# Substitutions in a minibinder against a Phenylobacterium PAS domain-containing protein

The surface we examined lay on a PAS domain-containing protein from Phenylobacterium. It combined a helical stretch, nonpolar in the middle and charged toward its ends, with the N-terminal segment and neighboring loops. A 68-residue minibinder covered it with its second and third helices and the loop between them.

Target: MNQAAPFAVDGPLAPPLARLLAYWEGLKRGQAEIPFWDDLSEVKIEASGAETFILDVFSQPERFRFNDLEVAPPAVERDQLLGLFLDDVVLPEVFALLRAQASAATELMRPTLYRAGGLQRLLLPAWGEGQVRMLVGGLARG

Starting binder: MTEIERLAARVRELRAIAERLAAASPPGAANVEAYRRLMRRHARQPQTEPALRTIIDLLRLAIEWLSS

Folding the sequences together gives this model.
Amino acid sequence: MNQAAPFAVDGPLAPPLARLLAYWEGLKRGQAEIPFWDDLSEVKIEASGAETFILDVFSQPERFRFNDLEVAPPAVERDQLLGLFLDDVVLPEVFALLRAQASAATELMRPTLYRAGGLQRLLLPAWGEGQVRMLVGGLARG
Amino acid sequence: MTEIERLAARVRELRAIAERLAAASPPGAANVEAYRRLMRRHARQPQTEPALRTIIDLLRLAIEWLSS
């Protein structure tokens, strides 16, 4: 099996992201590919220790919006991102290629990983009302 | 030309490269299947500037993925 793309989760994850992924994996019901968004717990997401965020997923057209940020990325105020669509804001470097990653996670319905330098960014889809409704994100340096 | 026209031209250039790489890949390769799904998804989207910029990003990554 080819594991190189797109945004494949291959190789070791920083410990906070490994915890976040394990939590997400444990929420799947039966044979579902991804968990339901209603089963996500903000407290458990924060307990991973990653710098976490959530994106709302919209279709027709495809857009992604910051739903909430528990911790703002370095050098960016939380209020500068909260409630904004990715295409309406100049994103800090930690969110490079975030829209592309979000599109891949949504279409492929599986965990995705972005690596750049020491940064790892995990993006995990969640199901709701017949579609991917949310993406749970985590940032870590490794 | 307009920015949309410029971005669309860039998409066509990158797609030509990615399609050649996909055609050279083993049948049923997982990265080719993922590439095809993403391209079909984006073919169904309105071709706005943000959409075209996303397609360009995906194509640049796909060229990397398909070359490995």
């Amino acid at each position: 099996m080819n594991q190189a793309a797109p945004f494949a989760v291959d190789g070791p994850l920083a410990p906070p992201l490994a915890r976040l992924l394990a939590y997400w994996e444990g929420l799947k019901r039966g044979q579902a590919e991804i968990p339901f968004w209603d089963d996500l717990s903000e407290v458990k997401i924060e307990a991973s220790g990653a710098e976490t965020f959530i994106l709302d997923v919209f279709s027709q057209p495809e857009r992604f919006r910051f739903n909430d940020l528990e911790v703002a990325p370095p050098a960016v105020e939380r209020d500068q991102l909260l409630g904004l669509f990715l295409d309406d804001v100049v994103l800090p470097e930690v969110f490079a290629l975030l829209r592309a990653q979000a599109s891949a996670a949504t279409e492929l319905m599986r965990p995705t990983l972005y690596r750049a330098g020491g940064l790892q960014r995990l993006l995990l889809p969640a199901w709701g009302e017949g579609q991917v409704r949310m993406l749970v994100g985590g940032l870590a340096r490794g | 030309m307009t920015e949309i026209e410029r971005l669309a031209a860039r998409v066509r250039e990158l797609r030509a490269i990615a399609e050649r790489l996909a055609a050279a890949s083993p049948p049923g390769a997982a990265n080719v299947e993922a590439y095809r799904r993403l391209m079909r998804r984006h073919a169904r989207q309105p071709q706005t500037e943000p959409a075209l910029r996303t397609i360009i990003d995906l194509l640049r990554l796909a060229i990397e993925w398909l070359s490995s």

Nobody measured binding; every structure and outcome here was computed by structure prediction. Each candidate was built on the template, the best design so far, and compared with it.

## Pro46Val

We began in the binder's loop, where Pro46 rested against the target's Pro61. The model suggested that Pro46Val left affinity lower than before. Valine made no steady contact, and the binder's Gln45 stopped packing against the target's Glu62. Proline restricts the backbone, so it may have held this loop in position.

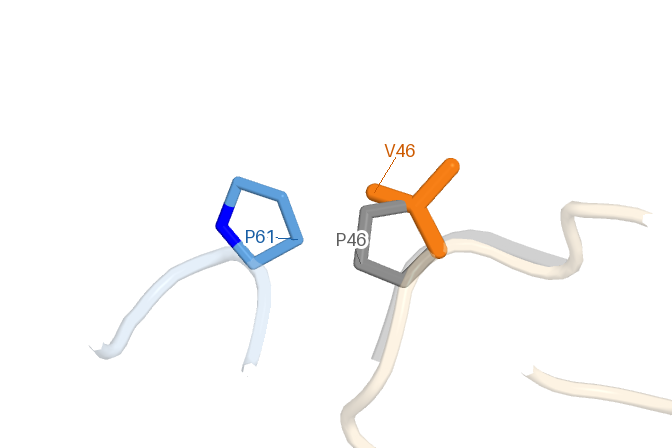
Pro46Val beside the target's Pro61, with the old side chain gray, the new one orange and target residues blue. The close-ups each come from a single predicted structure, whose polar contacts are dashed; the text goes by what most predictions agree on, which may be fewer bonds.

## Thr54Asp + Ile55Asn

On the binder's third helix, Thr54 hydrogen-bonded to and packed against the target's Arg99, while Ile55 had no steady partner. Introducing Thr54Asp + Ile55Asn sharply decreased predicted affinity. The model could not place this candidate reliably, so we had no new contacts to read and could not assign the loss to either substitution.

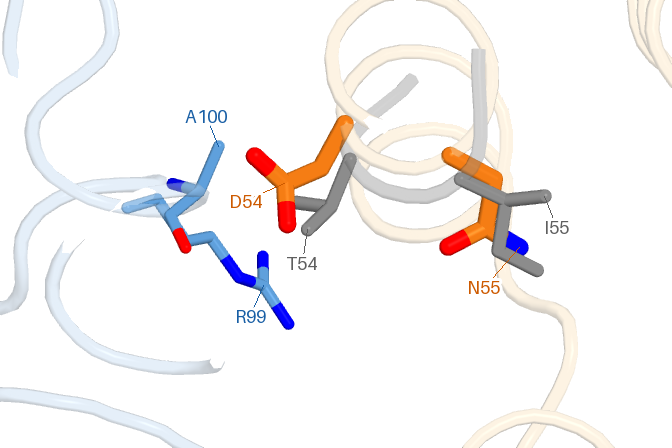
Thr54Asp + Ile55Asn, laid onto the template's pose, near the target's Arg99 and Ala100.

## Ala62Val

Farther along that helix, the binder's Ala62 had no lasting contact with the target. In the presence of Ala62Val, predicted binding appeared diminished. Valine reached the target's Pro6, and the binder's Pro50 and Thr54 also gained contacts, none of which explained the decline. We kept the starting template.

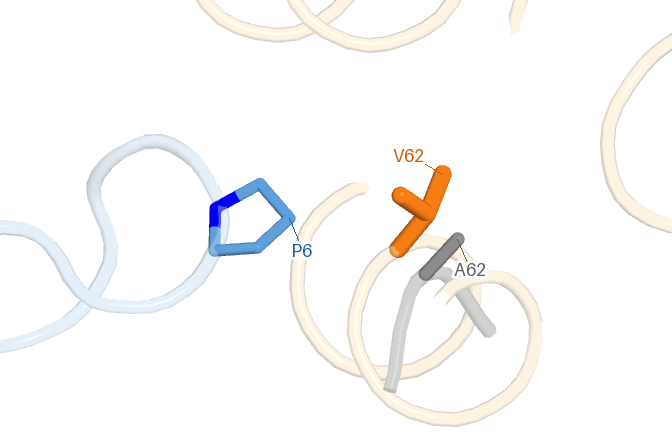
Ala62Val beside the target's Pro6.

## Ala34His

On the second helix, the binder's Ala34 sat against the target's Pro6 and Leu108. Applied to this binder, Ala34His was predicted to be strongly detrimental. Histidine kept Leu108 but touched the target's Ala5 instead of Pro6. A polar ring was probably a poor fit where a methyl group had sufficed.

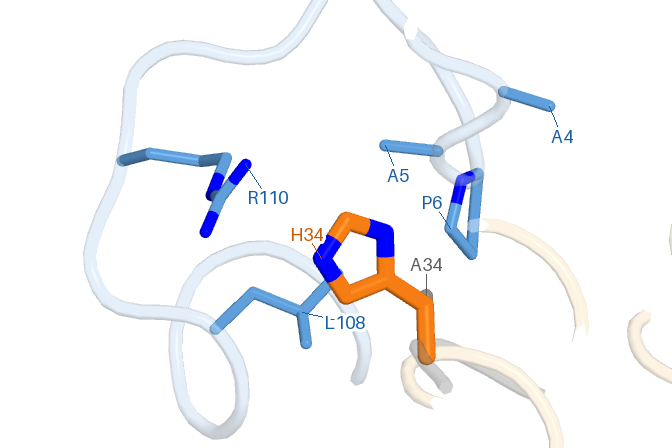
Ala34His among the target's Ala4, Ala5, Pro6, Leu108 and Arg110.

## Trp65Leu

Near the end of the third helix, the binder's Trp65 covered the target's Ala5 and Pro6. With Trp65Leu in place, predicted binding rose. Leucine kept both partners. The binder's Asn31 now reached the target's Ala4, its Ala34 traded the target's Leu108 for Ala5, and its Pro50 met the target's Arg99. The smaller side chain may have let the target's N-terminal segment settle more comfortably. This candidate became the template.

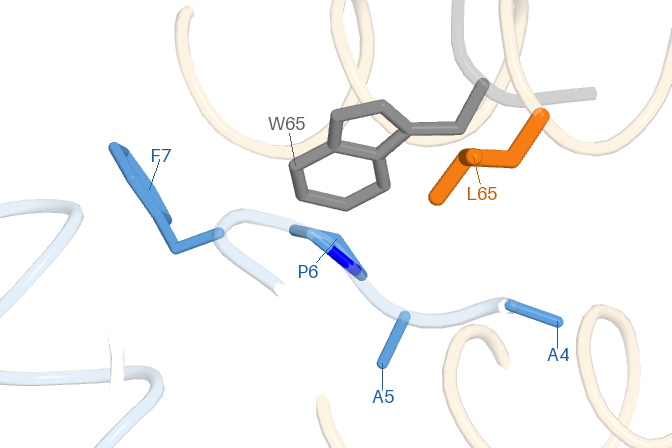
Trp65Leu beside the target's Ala4, Ala5, Pro6 and Phe7.

## His42Gln + Thr54Asp

In the new template, the binder's His42 had no steady contact, while its Thr54 hydrogen-bonded to the target's Arg99 and lay against both Arg99 and Ala100. The predicted outcome of His42Gln + Thr54Asp was a large loss of binding.

Gln42 found no stable partner. Asp54 formed a salt bridge with Arg99 but gave up threonine's packing, and the binder shifted, its Arg37 moving a hydrogen bond from the backbone of the target's Glu107 to that of Ala4. Pairing opposite charges perhaps could not repay the lost fit, although neither substitution was tested alone.

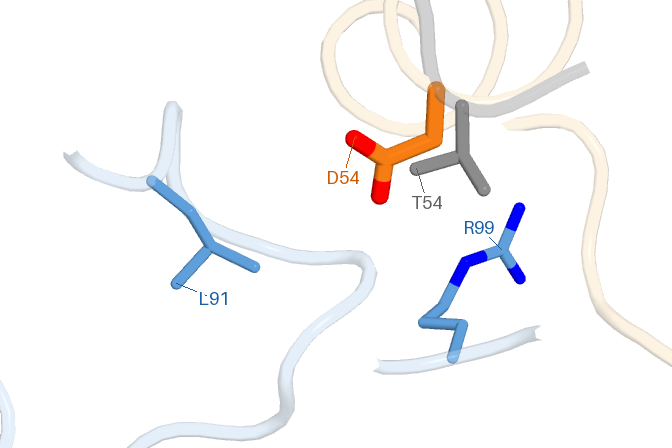
Thr54Asp near the target's Leu91 and Arg99, with the old binder laid onto the new pose.

## Leu38Ile + Pro46Val

The binder's Leu38, on the second helix, nestled among the target's Pro6, Ala104 and Glu107, while its Pro46 met the target's Pro61. The model suggested that Leu38Ile + Pro46Val left affinity far lower than before. Isoleucine kept Pro6 and found the target's Leu108, but lost Ala104 and Glu107. Valine only grazed Pro61. Either substitution could have contributed.

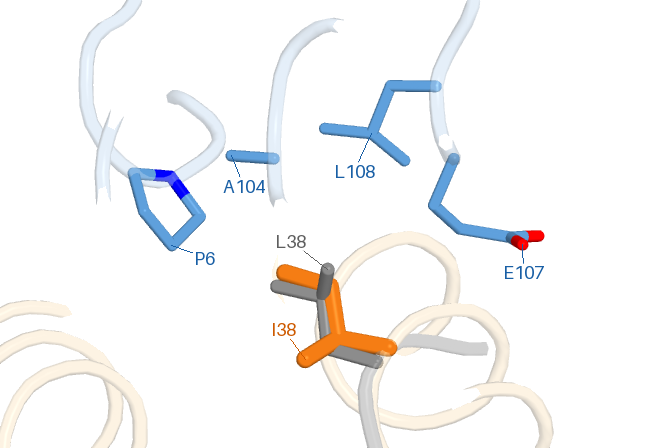
Leu38Ile among the target's Pro6, Ala104, Glu107 and Leu108.

## His42Gln + Pro46Val

Next we paired the binder's His42, which lacked a steady partner, with its Pro46, the contact for the target's Pro61. Introducing His42Gln + Pro46Val greatly decreased predicted affinity. Glutamine hydrogen-bonded to the target's Ser103, but valine lost Pro61, and the binder's Pro50 and Thr54 stopped packing on the target's Arg99. Given its earlier solo result, Pro46Val was the likelier cause.

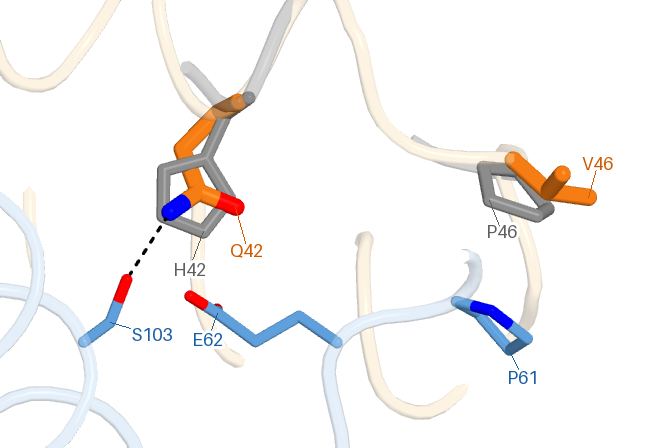
His42Gln + Pro46Val near the target's Pro61, Glu62 and Ser103.

## Leu58Phe

Midway along the third helix, the binder's Leu58 lay against the target's Ala100. In the presence of Leu58Phe, modelled binding appeared diminished. The ring touched the target's Pro6 instead, and the binder's Asn31 and Ala34 lost their respective contacts with the target's Ala4 and Ala5. Phenylalanine may have been too bulky for leucine's place.

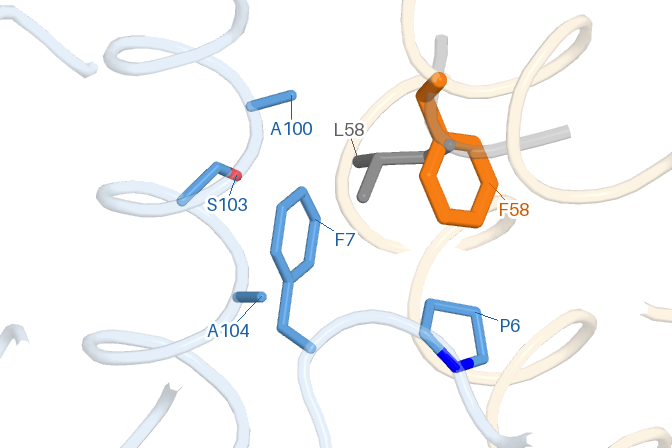
Leu58Phe among the target's Pro6, Phe7, Ala100, Ser103 and Ala104.

## Ala62Val on the Leu65 template

In this template, the binder's Ala62 just brushed the target's Pro6. Applied here, Ala62Val was predicted to be roughly neutral for binding. Valine packed against Pro6, as it had before, and again the added contact brought no benefit. The template stayed.

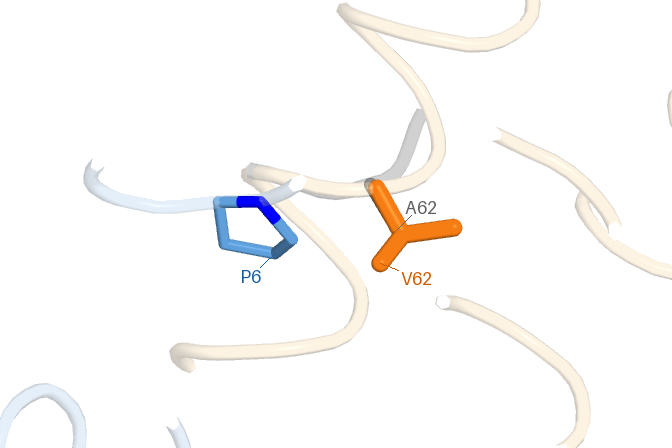
Ala62Val next to the target's Pro6.

## Pro46Val on the Leu65 template

The binder's Pro46 still leaned on the target's Pro61. With Pro46Val alone in place, predicted binding fell steeply. Valine again made no steady contact, and nothing else changed appreciably. Proline's ring packing, its backbone constraint, or both seemed to matter on either template.

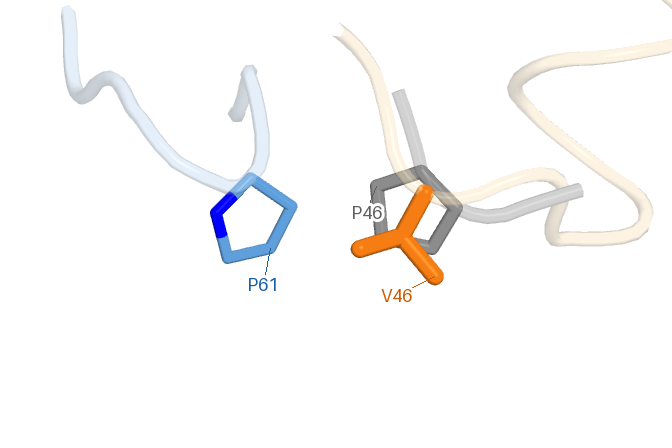
Pro46Val next to the target's Pro61.

## Leu38Ile

We then isolated the substitution at the binder's Leu38, which spanned the target's Pro6, Ala104 and Glu107. The computed outcome of Leu38Ile was a large loss of binding. Only the Pro6 contact survived. Isoleucine has the same atoms as leucine but branches closer to the backbone, which likely kept it from reaching the target's helix in the same way.

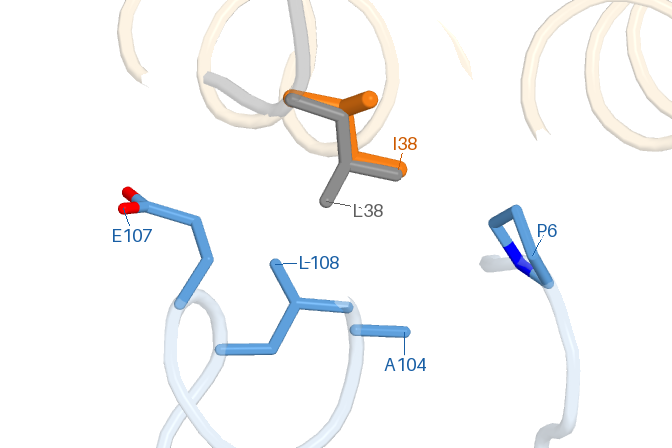
Leu38Ile with the target's Pro6, Ala104, Glu107 and Leu108.

## Arg41Tyr + Leu65Phe

On the second helix, the binder's Arg41 formed salt bridges with the target's Glu62 and Glu107 and packed against Thr106 and Glu107. Its Leu65 covered the target's Ala5 and Pro6. The model suggested that Arg41Tyr + Leu65Phe left affinity much lower than before.

Tyrosine touched both glutamates and hydrogen-bonded to Glu62, but could form no salt bridge. Phenylalanine kept leucine's partners. Removing a positive charge between acidic residues was a plausible cause, though the return of an aromatic ring at position 65 could also have hurt.

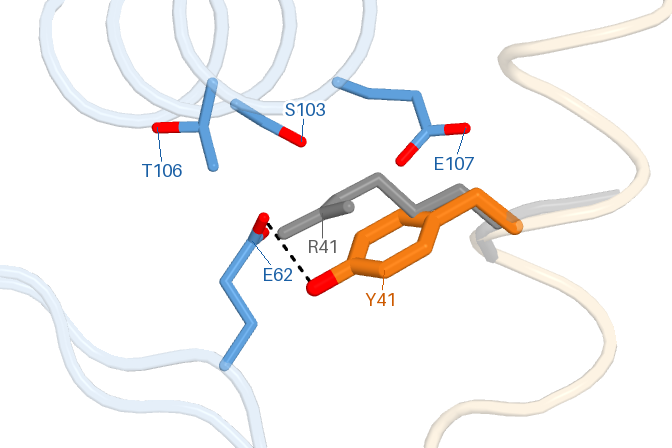
Arg41Tyr among the target's Glu62, Ser103, Thr106 and Glu107.

## Thr54Gly

The binder's Thr54 offered a hydrogen bond to the target's Arg99 and packing against Arg99 and Ala100. Introducing Thr54Gly drastically decreased predicted affinity, and no trustworthy arrangement of the complex emerged. Glycine removes the side chain and tends to destabilize helices, and either effect might have been responsible.

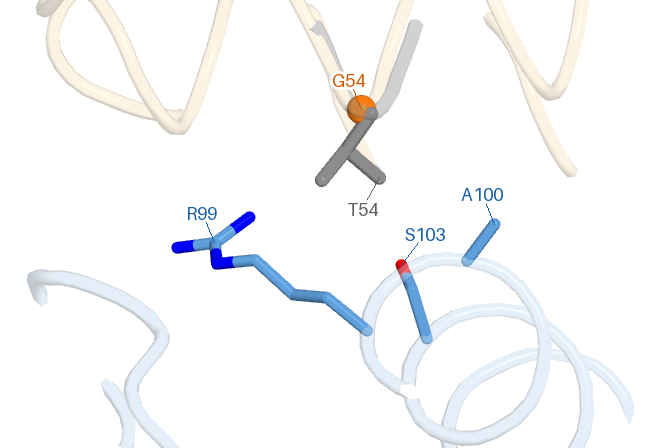
Thr54Gly, laid onto the template's pose, near the target's Arg99, Ala100 and Ser103.

## Leu58Val

We returned to the binder's Leu58 and its contact with the target's Ala100. In the presence of Leu58Val, predicted binding appeared greatly diminished. Valine still touched Ala100, but the binder's Asn31 lost the target's Ala4, and its Pro50 lost the target's Arg99. With both a larger and a smaller residue faring worse, leucine's size and shape seemed to help seat this helix.

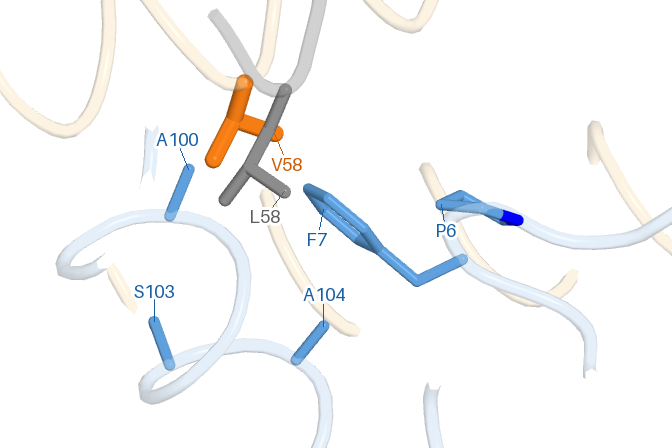
Leu58Val among the target's Pro6, Phe7, Ala100, Ser103 and Ala104.

## His42Gln + Ile55Asn

Neither His42 on the binder's second helix nor Ile55 on its third held a steady contact with the target. Applied to this binder, His42Gln + Ile55Asn was predicted to be beneficial for binding, and the candidate became the template.

Gln42 hydrogen-bonded to the target's Ser103, and the binder's Leu38 added the target's Leu108 to its partners. Asn55 made no lasting contact. Glutamine's flexible amide may have suited the serine hydroxyl, but we could not divide the credit. Both substitutions had appeared in losing candidates, always alongside a replacement of Thr54 or Pro46.

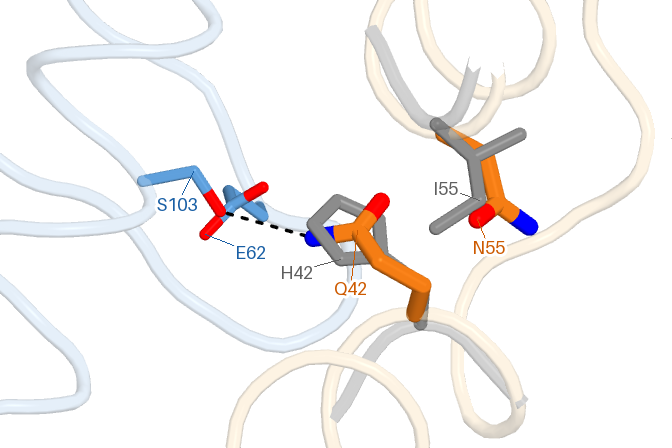
His42Gln + Ile55Asn near the target's Glu62 and Ser103.

## The resulting binder and its interface

The best design overall carried His42Gln + Ile55Asn + Trp65Leu. It was predicted to bind far better than the starting binder, and its interface was modelled with confidence.

Final binder: MTEIERLAARVRELRAIAERLAAASPPGAANVEAYRRLMRRQARQPQTEPALRTNIDLLRLAIELLSS

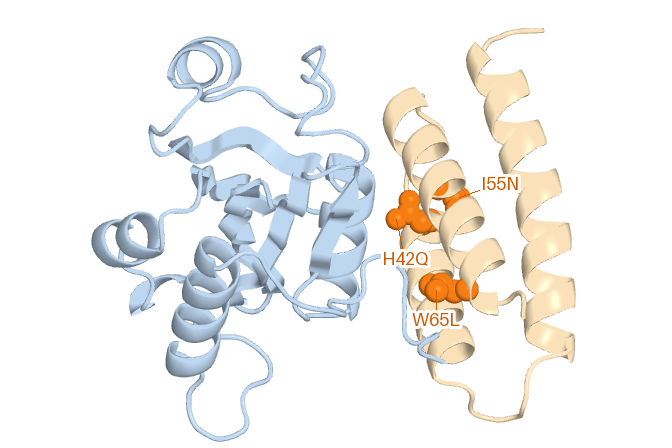
The whole final complex, with the target pale blue, the binder pale orange and side chains that differ from the start as orange spheres.

So what did this target want? The predictions favored nonpolar side chains of the right shape: in the binder, a small alanine at 34 and leucines at 38, 58 and 65. Together with the binder's Leu61, these covered the target's Ala5, Pro6, Phe7, Ala100, Ala104 and Leu108.

Around that patch, they favored binder Arg41 between the target's Glu62 and Glu107, Thr54 against the target's Arg99 and Ala100, and Pro46 on the target's Pro61. Binder Arg37 also paired with Glu107, though it was never varied. Gln42, facing the target's Ser103, was favored in combination with Asn55.

The predictions argued against histidine at binder position 34, isoleucine at 38, valine at 46, glycine at 54, phenylalanine or valine at 58, and tryptophan at 65. Valine at 62 offered nothing, while Tyr41, Asp54 and Phe65 appeared only in losing pairs. Here, an added contact or salt bridge was not enough by itself to improve predicted binding; the existing fit had to survive.